# Refining an antibody against an archaeal nucleotidyltransferase domain

The target was a nucleotidyltransferase domain-containing protein from Methanomicrobiales, possibly one domain of it.

Target sequence: MTDSALSRIIDVVVRTLDPDTIILFGSRARGDAREDSDFDICVLKDGITKRRPLARKLYRALYGVGAPVELIVETPGVFVKNKDNPHLIYRDIARYGKVVYEKPHTG

The site combined a strand near the target's C-terminus with neighboring helices and loops. The binder was an antibody Fv, numbered here sequentially along each chain.

Starting sequences: VH: QVQLVQSGAEVKKPGSSVKVSCKASGYDFDFDYMHWVRQAPGQGLEWIGVIFPATGKTAYNQKFKGRATITADKSTSTAYMELSSLRSEDTAVYYCARLNSSVASLPGILDVWGQGTLVTVSS VL: QIQLTQSPSSLSASVGDRVTITCSASSSVSYMYWYQQKPGKAPKAWIYKTSNLYSGVPSRFSGSGSGTDYTLTISSLQPEDFATYYCQQLGLSSGTFGGGTKVEIK

Predicted starting complex, target first:
């Protein structure tokens, strides 16, 4: 397994809150990022009611990961509801985002 | 255009290994998933595994775990599948196929396939 | 690991017939994916996310289903539709195929 910054970010997020989906968006997903650009990360998890505490927990867990990370934490339902709204970031995520993790489903 | 080009046919002896290459062009190799699938003569499709080149993370069909190794070289946009301890029942056409990771396309489909690589295992 | 059972394994039909192929999963899945394959060729993407036709697929094809039971239907079979069709459970870390259904001319 490679020791990339993206790999480390994914591992920390998965370990910390067991999300449904992680989406990379922003300049790195579009292919116009600089070496020192932020990783813009959208974390989708069903069943959350308060996003701020989860985002704070993730930022703490990402301390020392070796790359700057900007987080959005949301439910899949709210994401899907807003993915076509031109005034919200969710449209940019839906149009240009890359899914970099998806929780395995068990039967 | 989006294209996957695989290495040529191989004839191998039992107990040896084979490494099939799959060179991608026309898309962002790092951020799409590369699956490997095989098909024995007259048989159905059998999933081997997948790699996400951006992270190097892999997953395998349990049947092949321990024998199959999937890797990617981002600098050449090339994925590889190595199968060890070959047996005659490993004779098959081996395919690479891309899964687009874009949110707009997911859950997507294996939309671009390589031409296939025949691996023949015989003594 | 999920197992997919396609039925029938083969069928013979005439041009103009309505053809239905089934795919049953050993446990519930969110979506089903379908491929068309002709002899000597790589599979082609056909139906994604259960019911969406891939680009260039004729409208006589449709997909449906939920849970464990999924179908591919051809409303009026054409000569170019004689092929083997595979269902697949596909994810970022999985990709199990069904055993295939061969559609032959009667």
């Amino acid at each position: 397994m490679t020791d990339s910054a993206l790999s480390r970010i994914i591992d920390v997020v998965v370990r910390t809150l067991d999300p449904d989906t992680i989406i990379l968006f922003g300049s790195r997903a579009r292919g116009d990022a600089r070496e020192d650009s932020d990783f813009d990360i959208c974390v989708l998890k069903d069943g959350i009611t308060k996003r701020r505490p989860l985002a704070r927990k993730l930022y703490r867990a990402l301390y020392g990961v070796g790359a700057p990370v900007e987080l959005i934490v949301e439910t899949p339902g709210v994401f899907v509801k807003n993915k076509d709204n031109p005034h919200l970031i969710y449209r940019d995520i839906a149009r240009y985002g890359k899914v970099v993790y998806e929780k395995p489903h068990t039967g | 255009q989006v294209q996957l080009v695989q290495s040529g046919a191989e004839v191998k002896k039992p107990g040896s290994s084979v490494k099939v290459s799959c060179k991608a062009s026309g898309y962002d190799f790092d951020f799409d998933y590369m699956h490997w699938v095989r098909q024995a003569p007259g048989q159905g499709l059998e999933w081997i595994g997948v790699i996400f080149p951006a992270t190097g993370k892999t997953a395998y069909n349990q049947k092949f775990k321990g024998r199959a190794t999937i890797t990617a070289d981002k600098s050449t946009s090339t994925a590889y599948m190595e199968l060890s301890s070959l047996r005659s029942e490993d004779t098959a056409v081996y395919y690479c196929a891309r899964l687009n990771s874009s949110v707009a396309s997911l859950p997507g489909i294996l939309d671009v396939w390589g031409q296939g690589t025949l691996v023949t295992v015989s003594s | 690991q999920i197992q997919l059972t396609q039925s029938p394994s083969s069928l013979s039909a005439s041009v103009g017939d309505r053809v239905t192929i089934t795919c049953s999963a050993s446990s519930s899945v969110s979506y089903m994916y379908w491929y068309q394959q002709k002899p000597g060729k790589a599979p082609k993407a056909w139906i994604y996310k259960t019911s969406n036709l891939y680009s260039g697929v004729p409208s006589r094809f449709s997909g449906s289903g939920s849970g464990t039971d999924y179908t591919l239907t051809i409303s009026s079979l054409q000569p170019e539709d004689f092929a083997t069709y595979y269902c697949q459970q596909l994810g970022l870390s999985s990709g199990t195929f069904g055993g295939g259904t061969k559609v032959e001319i009667k």

Initially, heavy-chain S101, V103 and A104 in CDR-H3 formed backbone hydrogen bonds with target V99, G97 and A94, respectively. CDR-H1, CDR-H2 and the light chain supplied the surrounding contacts. All structures and binding effects were computed, and none was checked by experiment. Each step modified the baseline, meaning the best design up to that point.

Step 1. Heavy-chain Y33→L, T55→Y and S101→L were together predicted to be severely damaging. Y33 had hydrogen-bonded to the backbone of target V99 and V100, T55 had rested against target L6 and S7, and S101 had paired with target V99. The variant could not be placed reliably on the target, leaving the cause unresolved. The starting design remained the baseline.

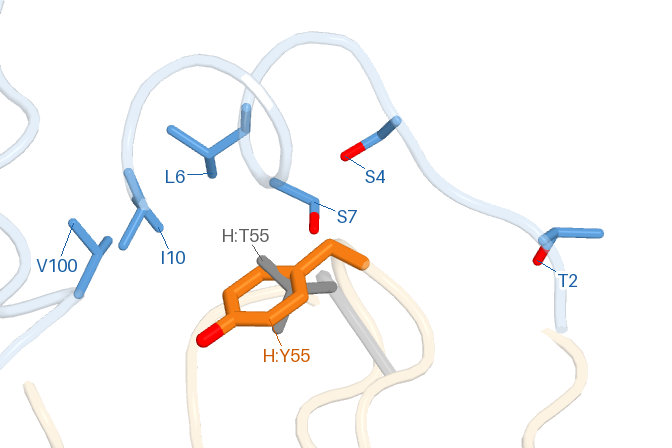
Heavy-chain T55→Y is shown with the old side chain gray, the new one orange, and target residues including L6, S7 and I10 blue. These views use one predicted model apiece and draw its polar contacts as dashes; the text goes by what most predictions agree on, which may be fewer bonds.

Step 2. With heavy-chain D28→N and light-chain S93→F, predicted affinity increased. In CDR-H1, D28 had lacked a stable contact, whereas N28 grazed target R28, A29 and G31. Light-chain position 93 engaged the target neither before nor after. Heavy-chain D32 gained a salt bridge to target K98 and heavy-chain F31 reached target L6, although heavy-chain A104 lost its backbone bond. CDR-H1 may have settled more favorably, but neither substitution was isolated. Both entered the baseline.

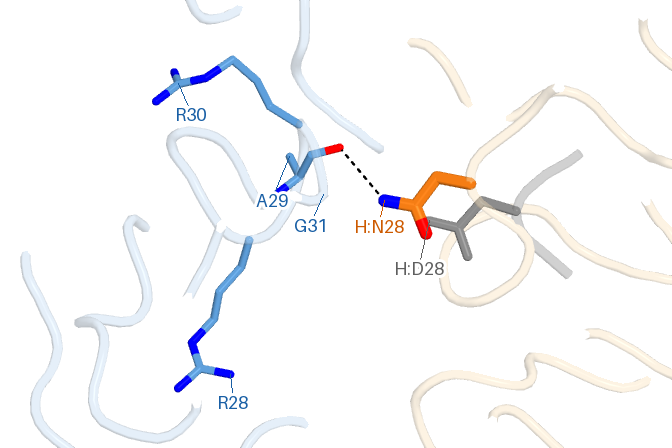
Heavy-chain D28→N is shown beside target R28, A29, R30 and G31.

Step 3. Heavy-chain G56→Q and S102→D with light-chain S30→Y were expected to reduce affinity and were dropped. All three original residues had touched the target only lightly, as Q56 still did. D102 formed a salt bridge with target K98, and Y30 leaned on target H105. These added contacts did not explain the decline.

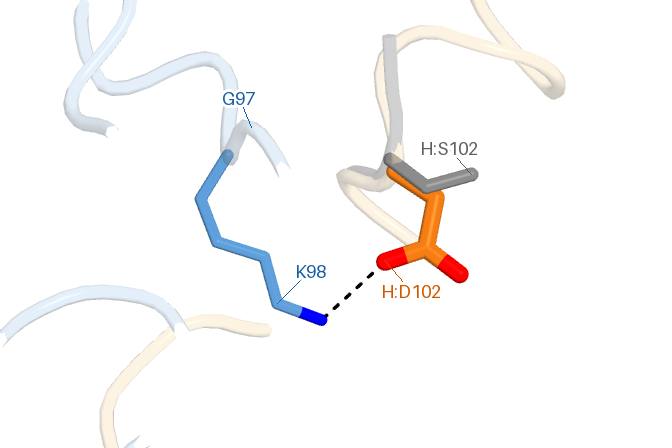
Heavy-chain S102→D appears with target G97 and K98.

Step 4. Predicted affinity decreased sharply with heavy-chain F31→N and S102→D, and neither was kept. F31 had nestled against target L6, L24 and K98. N31 retained the lysine contact and bonded to the backbone of target R28, but lost the leucines. D102 again paired with target K98. The polar gains probably could not replace the hydrophobic packing.

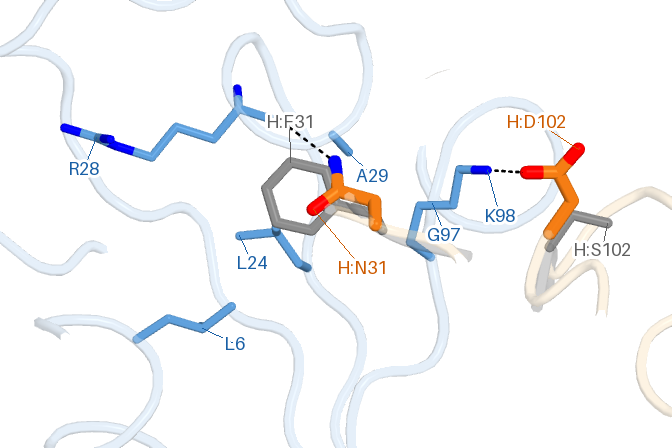
Heavy-chain F31→N and S102→D are drawn with target L6, L24, R28 and K98.

Step 5. Heavy-chain N28→Q and T55→H with light-chain V29→L were predicted to be very damaging and were discarded. Q28 remained loosely associated, and light-chain position 29 still had no lasting contact. In CDR-H2, H55 kept target S7 but traded L6 for I10 along the same helix. The ring may have fitted less well than compact threonine, though its effect was not isolated.

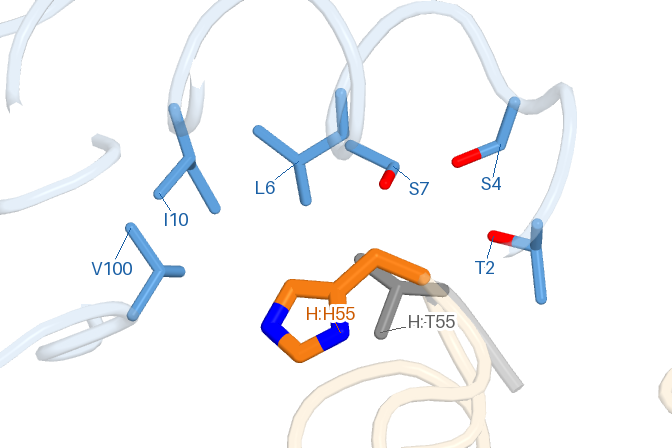
Heavy-chain T55→H is shown near target L6, S7 and I10.

Step 6. Heavy-chain F31→Q alone was expected to reduce affinity greatly, so the baseline stood. Glutamine stayed against target K98 but gave up target L6 and L24, and contacts gained in CDR-H3 did not compensate. This single substitution suggested that the leucine patch needed a broad nonpolar partner.

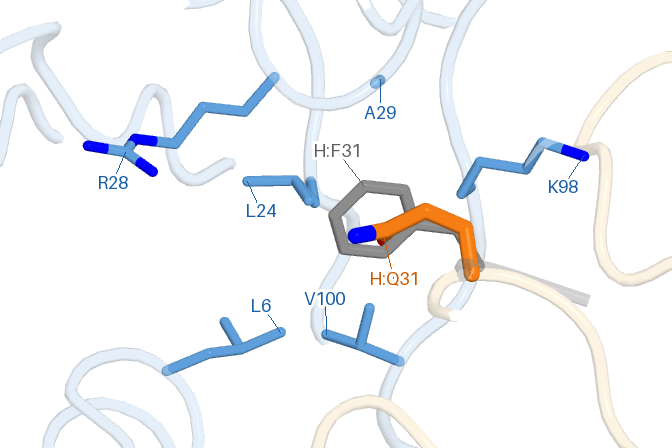
Heavy-chain F31→Q appears among target L6, L24 and K98.

Step 7. Combining heavy-chain Y33→N and G56→N with light-chain S28→E decreased predicted affinity steeply, and the set was rejected. N33 lost tyrosine's hydrogen bonds to the backbone of target V99 and V100, presumably because it was too short. N56 gained a hydrogen bond to target T2, while E28 lost serine's faint contact with the target's tail. Losing the strand bonds was a plausible, unproven cause.

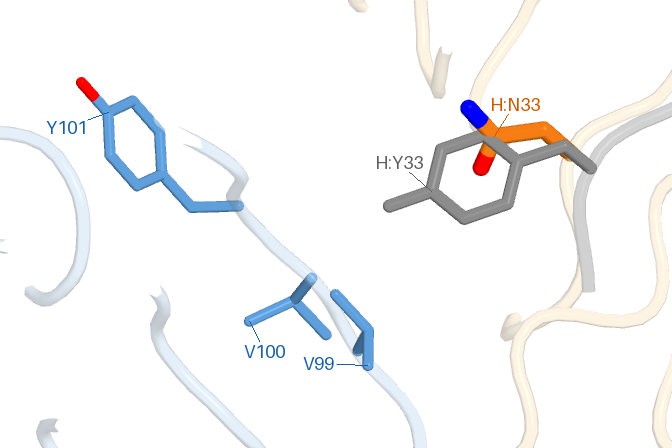
Heavy-chain Y33→N is drawn beside target V99, V100 and Y101.

Step 8. Heavy-chain K57→R was predicted to be damaging and was not retained. This CDR-H2 lysine had formed a salt bridge with target D11 at the start, but in the baseline it only brushed target T2. Arginine brushed target Y101 instead, and heavy-chain T55 lost contact with target L6. Despite conserving charge, the bulkier group may have disturbed its neighbor.

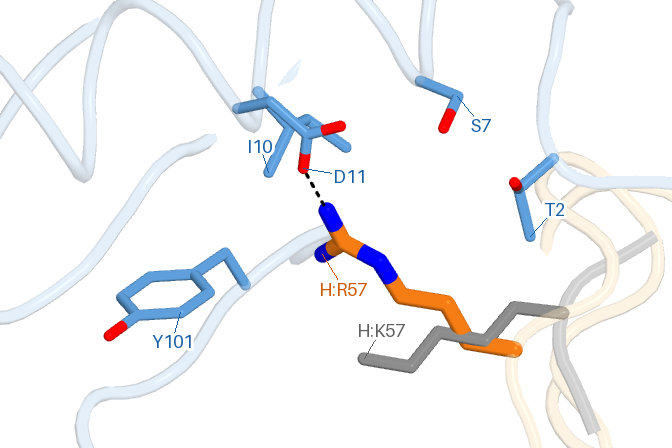
Heavy-chain K57→R is shown with target T2, D11 and Y101.

Step 9. Heavy-chain S101→Y caused a large decrease in predicted affinity, so serine stayed. Tyrosine lay against target V99 and E102 and hydrogen-bonded to the latter. However, the backbone bond to target V99 disappeared, as did that between heavy-chain V103 and target G97. Accommodating the ring probably pulled CDR-H3 out of alignment with the strand.

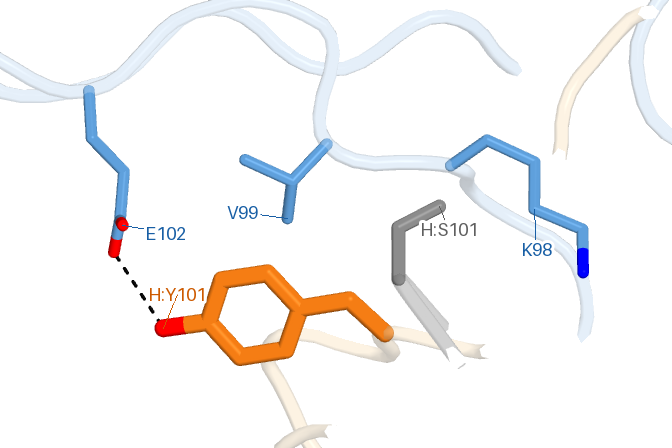
Heavy-chain S101→Y appears beside target K98, V99 and E102.

Step 10. Heavy-chain V103→L and light-chain L92→Y were expected to reduce affinity substantially and were set aside. V103 had fitted among target I23, F79, A94 and G97. Leucine preserved the backbone bond, but its packing shifted from target F79 and G97 to I93 and V99. In CDR-L3, Y92 kept target E102 while exchanging Y101 for V99. Either enlargement could have spoiled a close fit.

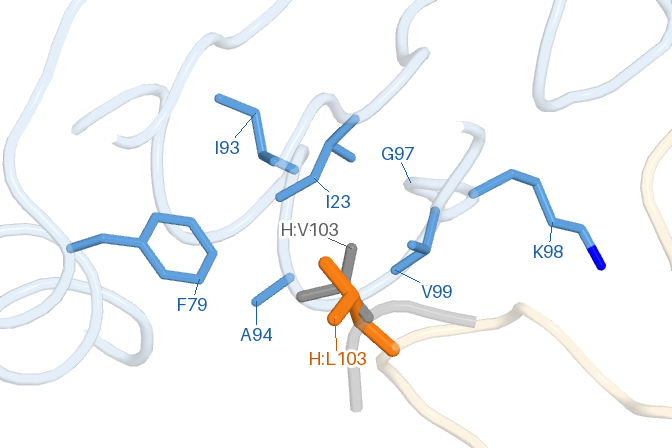
Heavy-chain V103→L is drawn among target I23, F79, I93 and A94.

Step 11. Light-chain S28→G was predicted to be tolerated, with essentially no change, and was not adopted. Serine's glancing contact with target T106 and G107 vanished, suggesting that this CDR-L1 side chain contributed little. Heavy-chain A104 regained its bond to target A94 and met target R95, without net benefit.

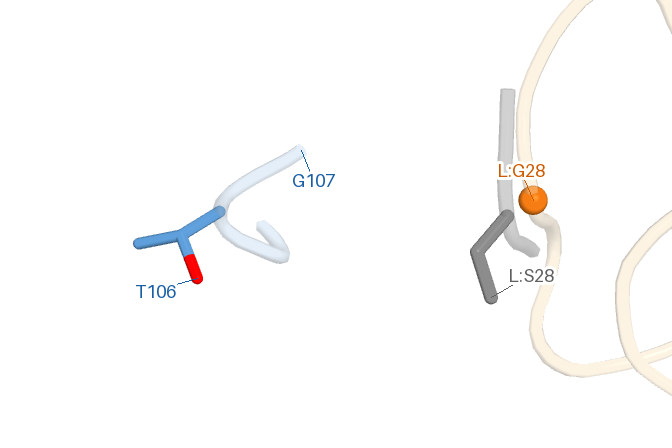
Light-chain S28→G is shown near target T106 and G107.

Step 12. With heavy-chain N28→E and light-chain S28→N, predicted affinity decreased, and the baseline held. Both positions stayed peripheral, with the glutamate skimming target R30 and G31 and the new asparagine skimming target T106. Heavy-chain A104 recovered its backbone bond, so the contacts offered no clear explanation.

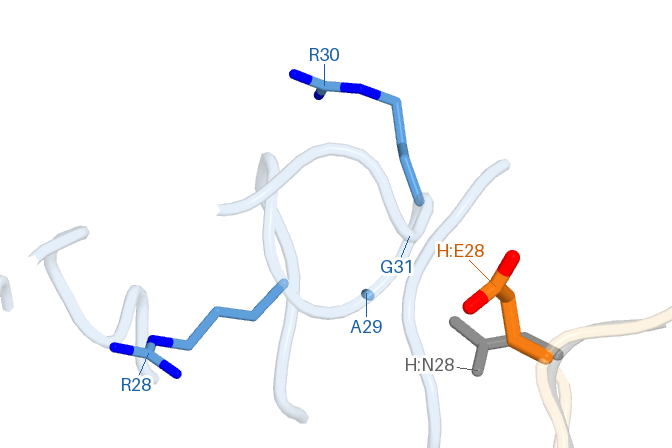
Heavy-chain N28→E appears with target R28, A29, R30 and G31.

Step 13. Heavy-chain F31→H with light-chain S28→H and S30→H was predicted to be highly damaging and was abandoned. H31 kept target L24 and K98 and bonded to the backbone of target R28, but lost target L6. Light-chain H28 made no persistent contact, while light-chain H30 met target H105. The result was consistent with step 6, suggesting that even a polar ring replaced phenylalanine poorly.

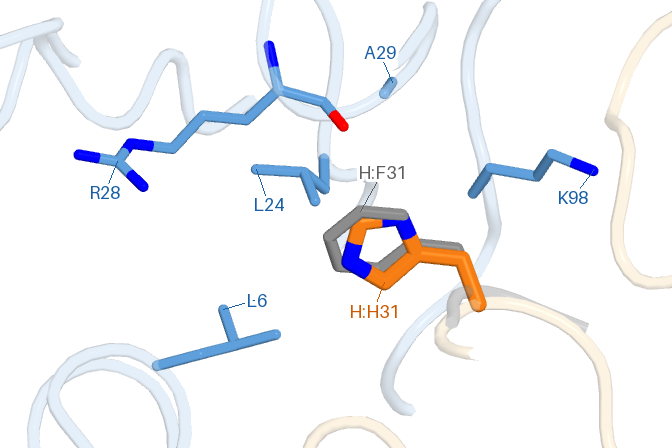
Heavy-chain F31→H is drawn with target L6, L24, R28 and K98.

Step 14. Heavy-chain T55→F and V103→I were expected to reduce affinity sharply and were not carried forward. F55 added target I10 to threonine's contacts. I103 still touched target I23 and F79 and reached V99, but lost target A94 and G97, including the backbone bond. Extra bulk may have displaced CDR-H3, although either substitution could have been responsible.

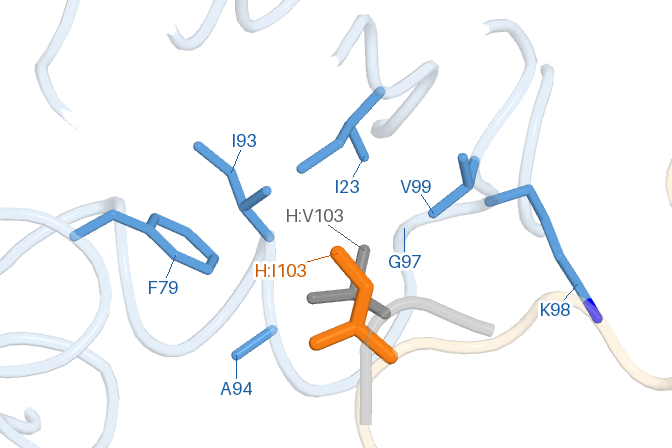
Heavy-chain V103→I is shown among target I23, F79, G97 and V99.

Step 15. Heavy-chain S102→T was predicted to be advantageous and joined the baseline. Serine had only grazed target G97 and K98, whereas threonine hydrogen-bonded to K98. Heavy-chain N100 also bonded to that lysine, and heavy-chain A104 recovered its backbone bond to target A94. Threonine keeps the hydroxyl while adding a methyl branch, which may have steadied the loop.

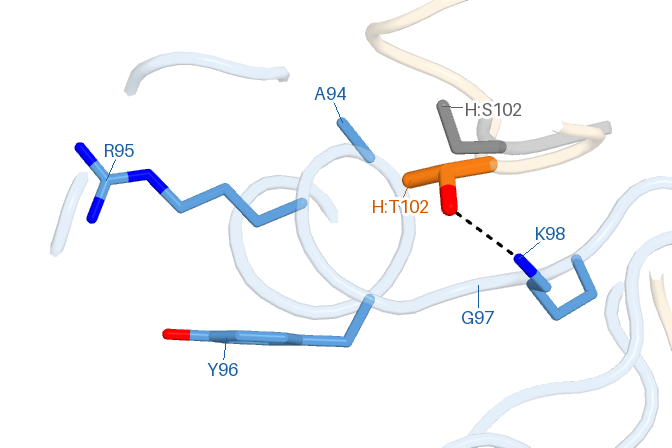
Heavy-chain S102→T appears beside target A94, G97 and K98.

Step 16. Heavy-chain N28→D and T102→N with light-chain F93→W greatly decreased predicted affinity and were discarded. N102 bonded to the backbone of target R95 instead of to K98, which also lost its bond from heavy-chain N100. D28 remained marginal, and W93 stayed unengaged. Releasing the lysine was a likely contributor, though not tested alone.

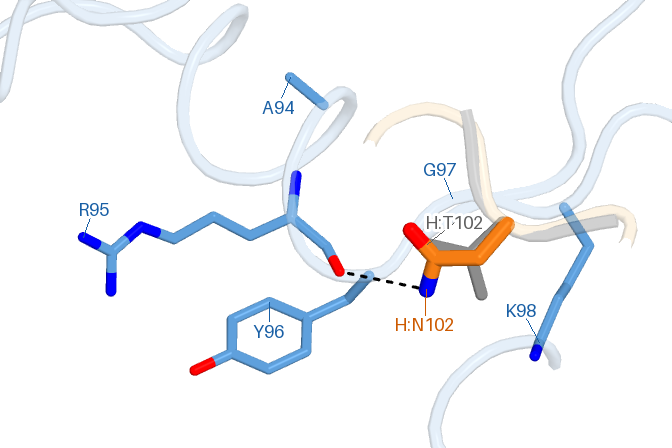
Heavy-chain T102→N is drawn near target R95, G97 and K98.

Step 17. Heavy-chain D30→T left predicted affinity about the same, so aspartate was retained. Neither side chain held a contact with the target. Nearby in CDR-H1, heavy-chain N28 bonded to the backbone of target A29 and heavy-chain F31 met target R28, with no evident advantage.

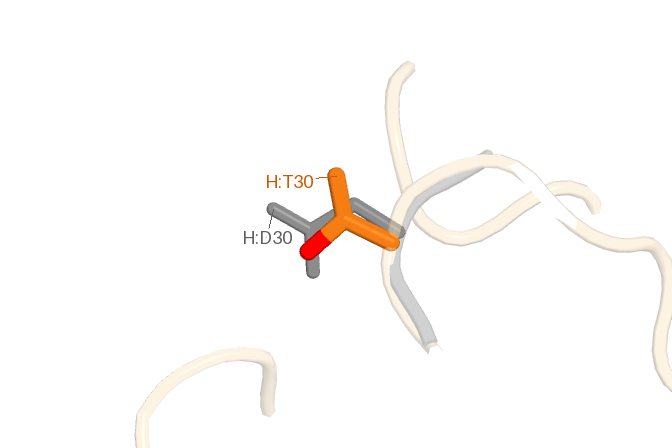
Heavy-chain D30→T is shown with no target residue close enough to draw.

Step 18. Heavy-chain A104→S, L106→P and G108→N, all in CDR-H3, were expected to enhance affinity and entered the baseline. S104 kept alanine's backbone bond to target A94 and added a side-chain bond to the same backbone. P106 gave up leucine's contact with target V99, while N108 bonded to target E102 where glycine had been unengaged. Heavy-chain Y33 regained its bond to target V100, and light-chain L92 its contact with target Y101. The new bonds and proline's rigidity may have helped, but their contributions could not be separated.

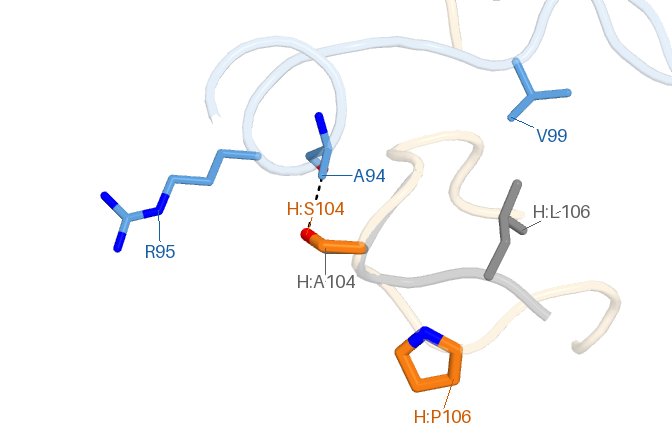
Heavy-chain A104→S and L106→P appear with target A94, R95 and V99.

The design from step 18 was the best overall, with a confidently modeled interface and predicted affinity far above the start. It carried heavy-chain D28→N, S102→T, A104→S, L106→P and G108→N, plus light-chain S93→F.

Final sequences: VH: QVQLVQSGAEVKKPGSSVKVSCKASGYNFDFDYMHWVRQAPGQGLEWIGVIFPATGKTAYNQKFKGRATITADKSTSTAYMELSSLRSEDTAVYYCARLNSTVSSPPNILDVWGQGTLVTVSS VL: QIQLTQSPSSLSASVGDRVTITCSASSSVSYMYWYQQKPGKAPKAWIYKTSNLYSGVPSRFSGSGSGTDYTLTISSLQPEDFATYYCQQLGLFSGTFGGGTKVEIK

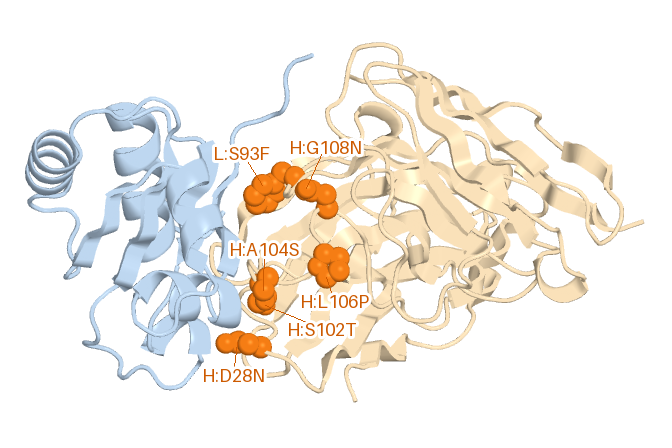
The final complex is shown with the target pale blue, the binder pale orange and the changed side chains as orange spheres.

Against this target, the predictions favored a CDR-H3 whose backbone paired with target A94, G97 and V99. Compact side chains suited that arrangement: serine at heavy-chain 101, threonine at 102 to engage target K98, and valine at 103 against target I23 and F79. Serine at heavy-chain 104 and asparagine at 108 added hydrogen bonds, although they were favored only as a set with proline at 106.

Around this loop, the preferred design placed nonpolar heavy-chain F31 on target L6 and L24, acidic heavy-chain D32 beside target K98, and the long, hydroxyl-bearing heavy-chain Y33 within reach of the strand backbone. Small heavy-chain T55 lay against the N-terminal helix, while heavy-chain F52 and light-chain L92 covered target V100 to E102. The predictions argued against polar replacements at heavy-chain 31, a large ring at 101 and arginine at 57. Less directly, they discouraged shortening heavy-chain 33 or enlarging 55 and 103. New side-chain contacts generally failed to compensate when the leucine patch or the pairing along the strand was lost.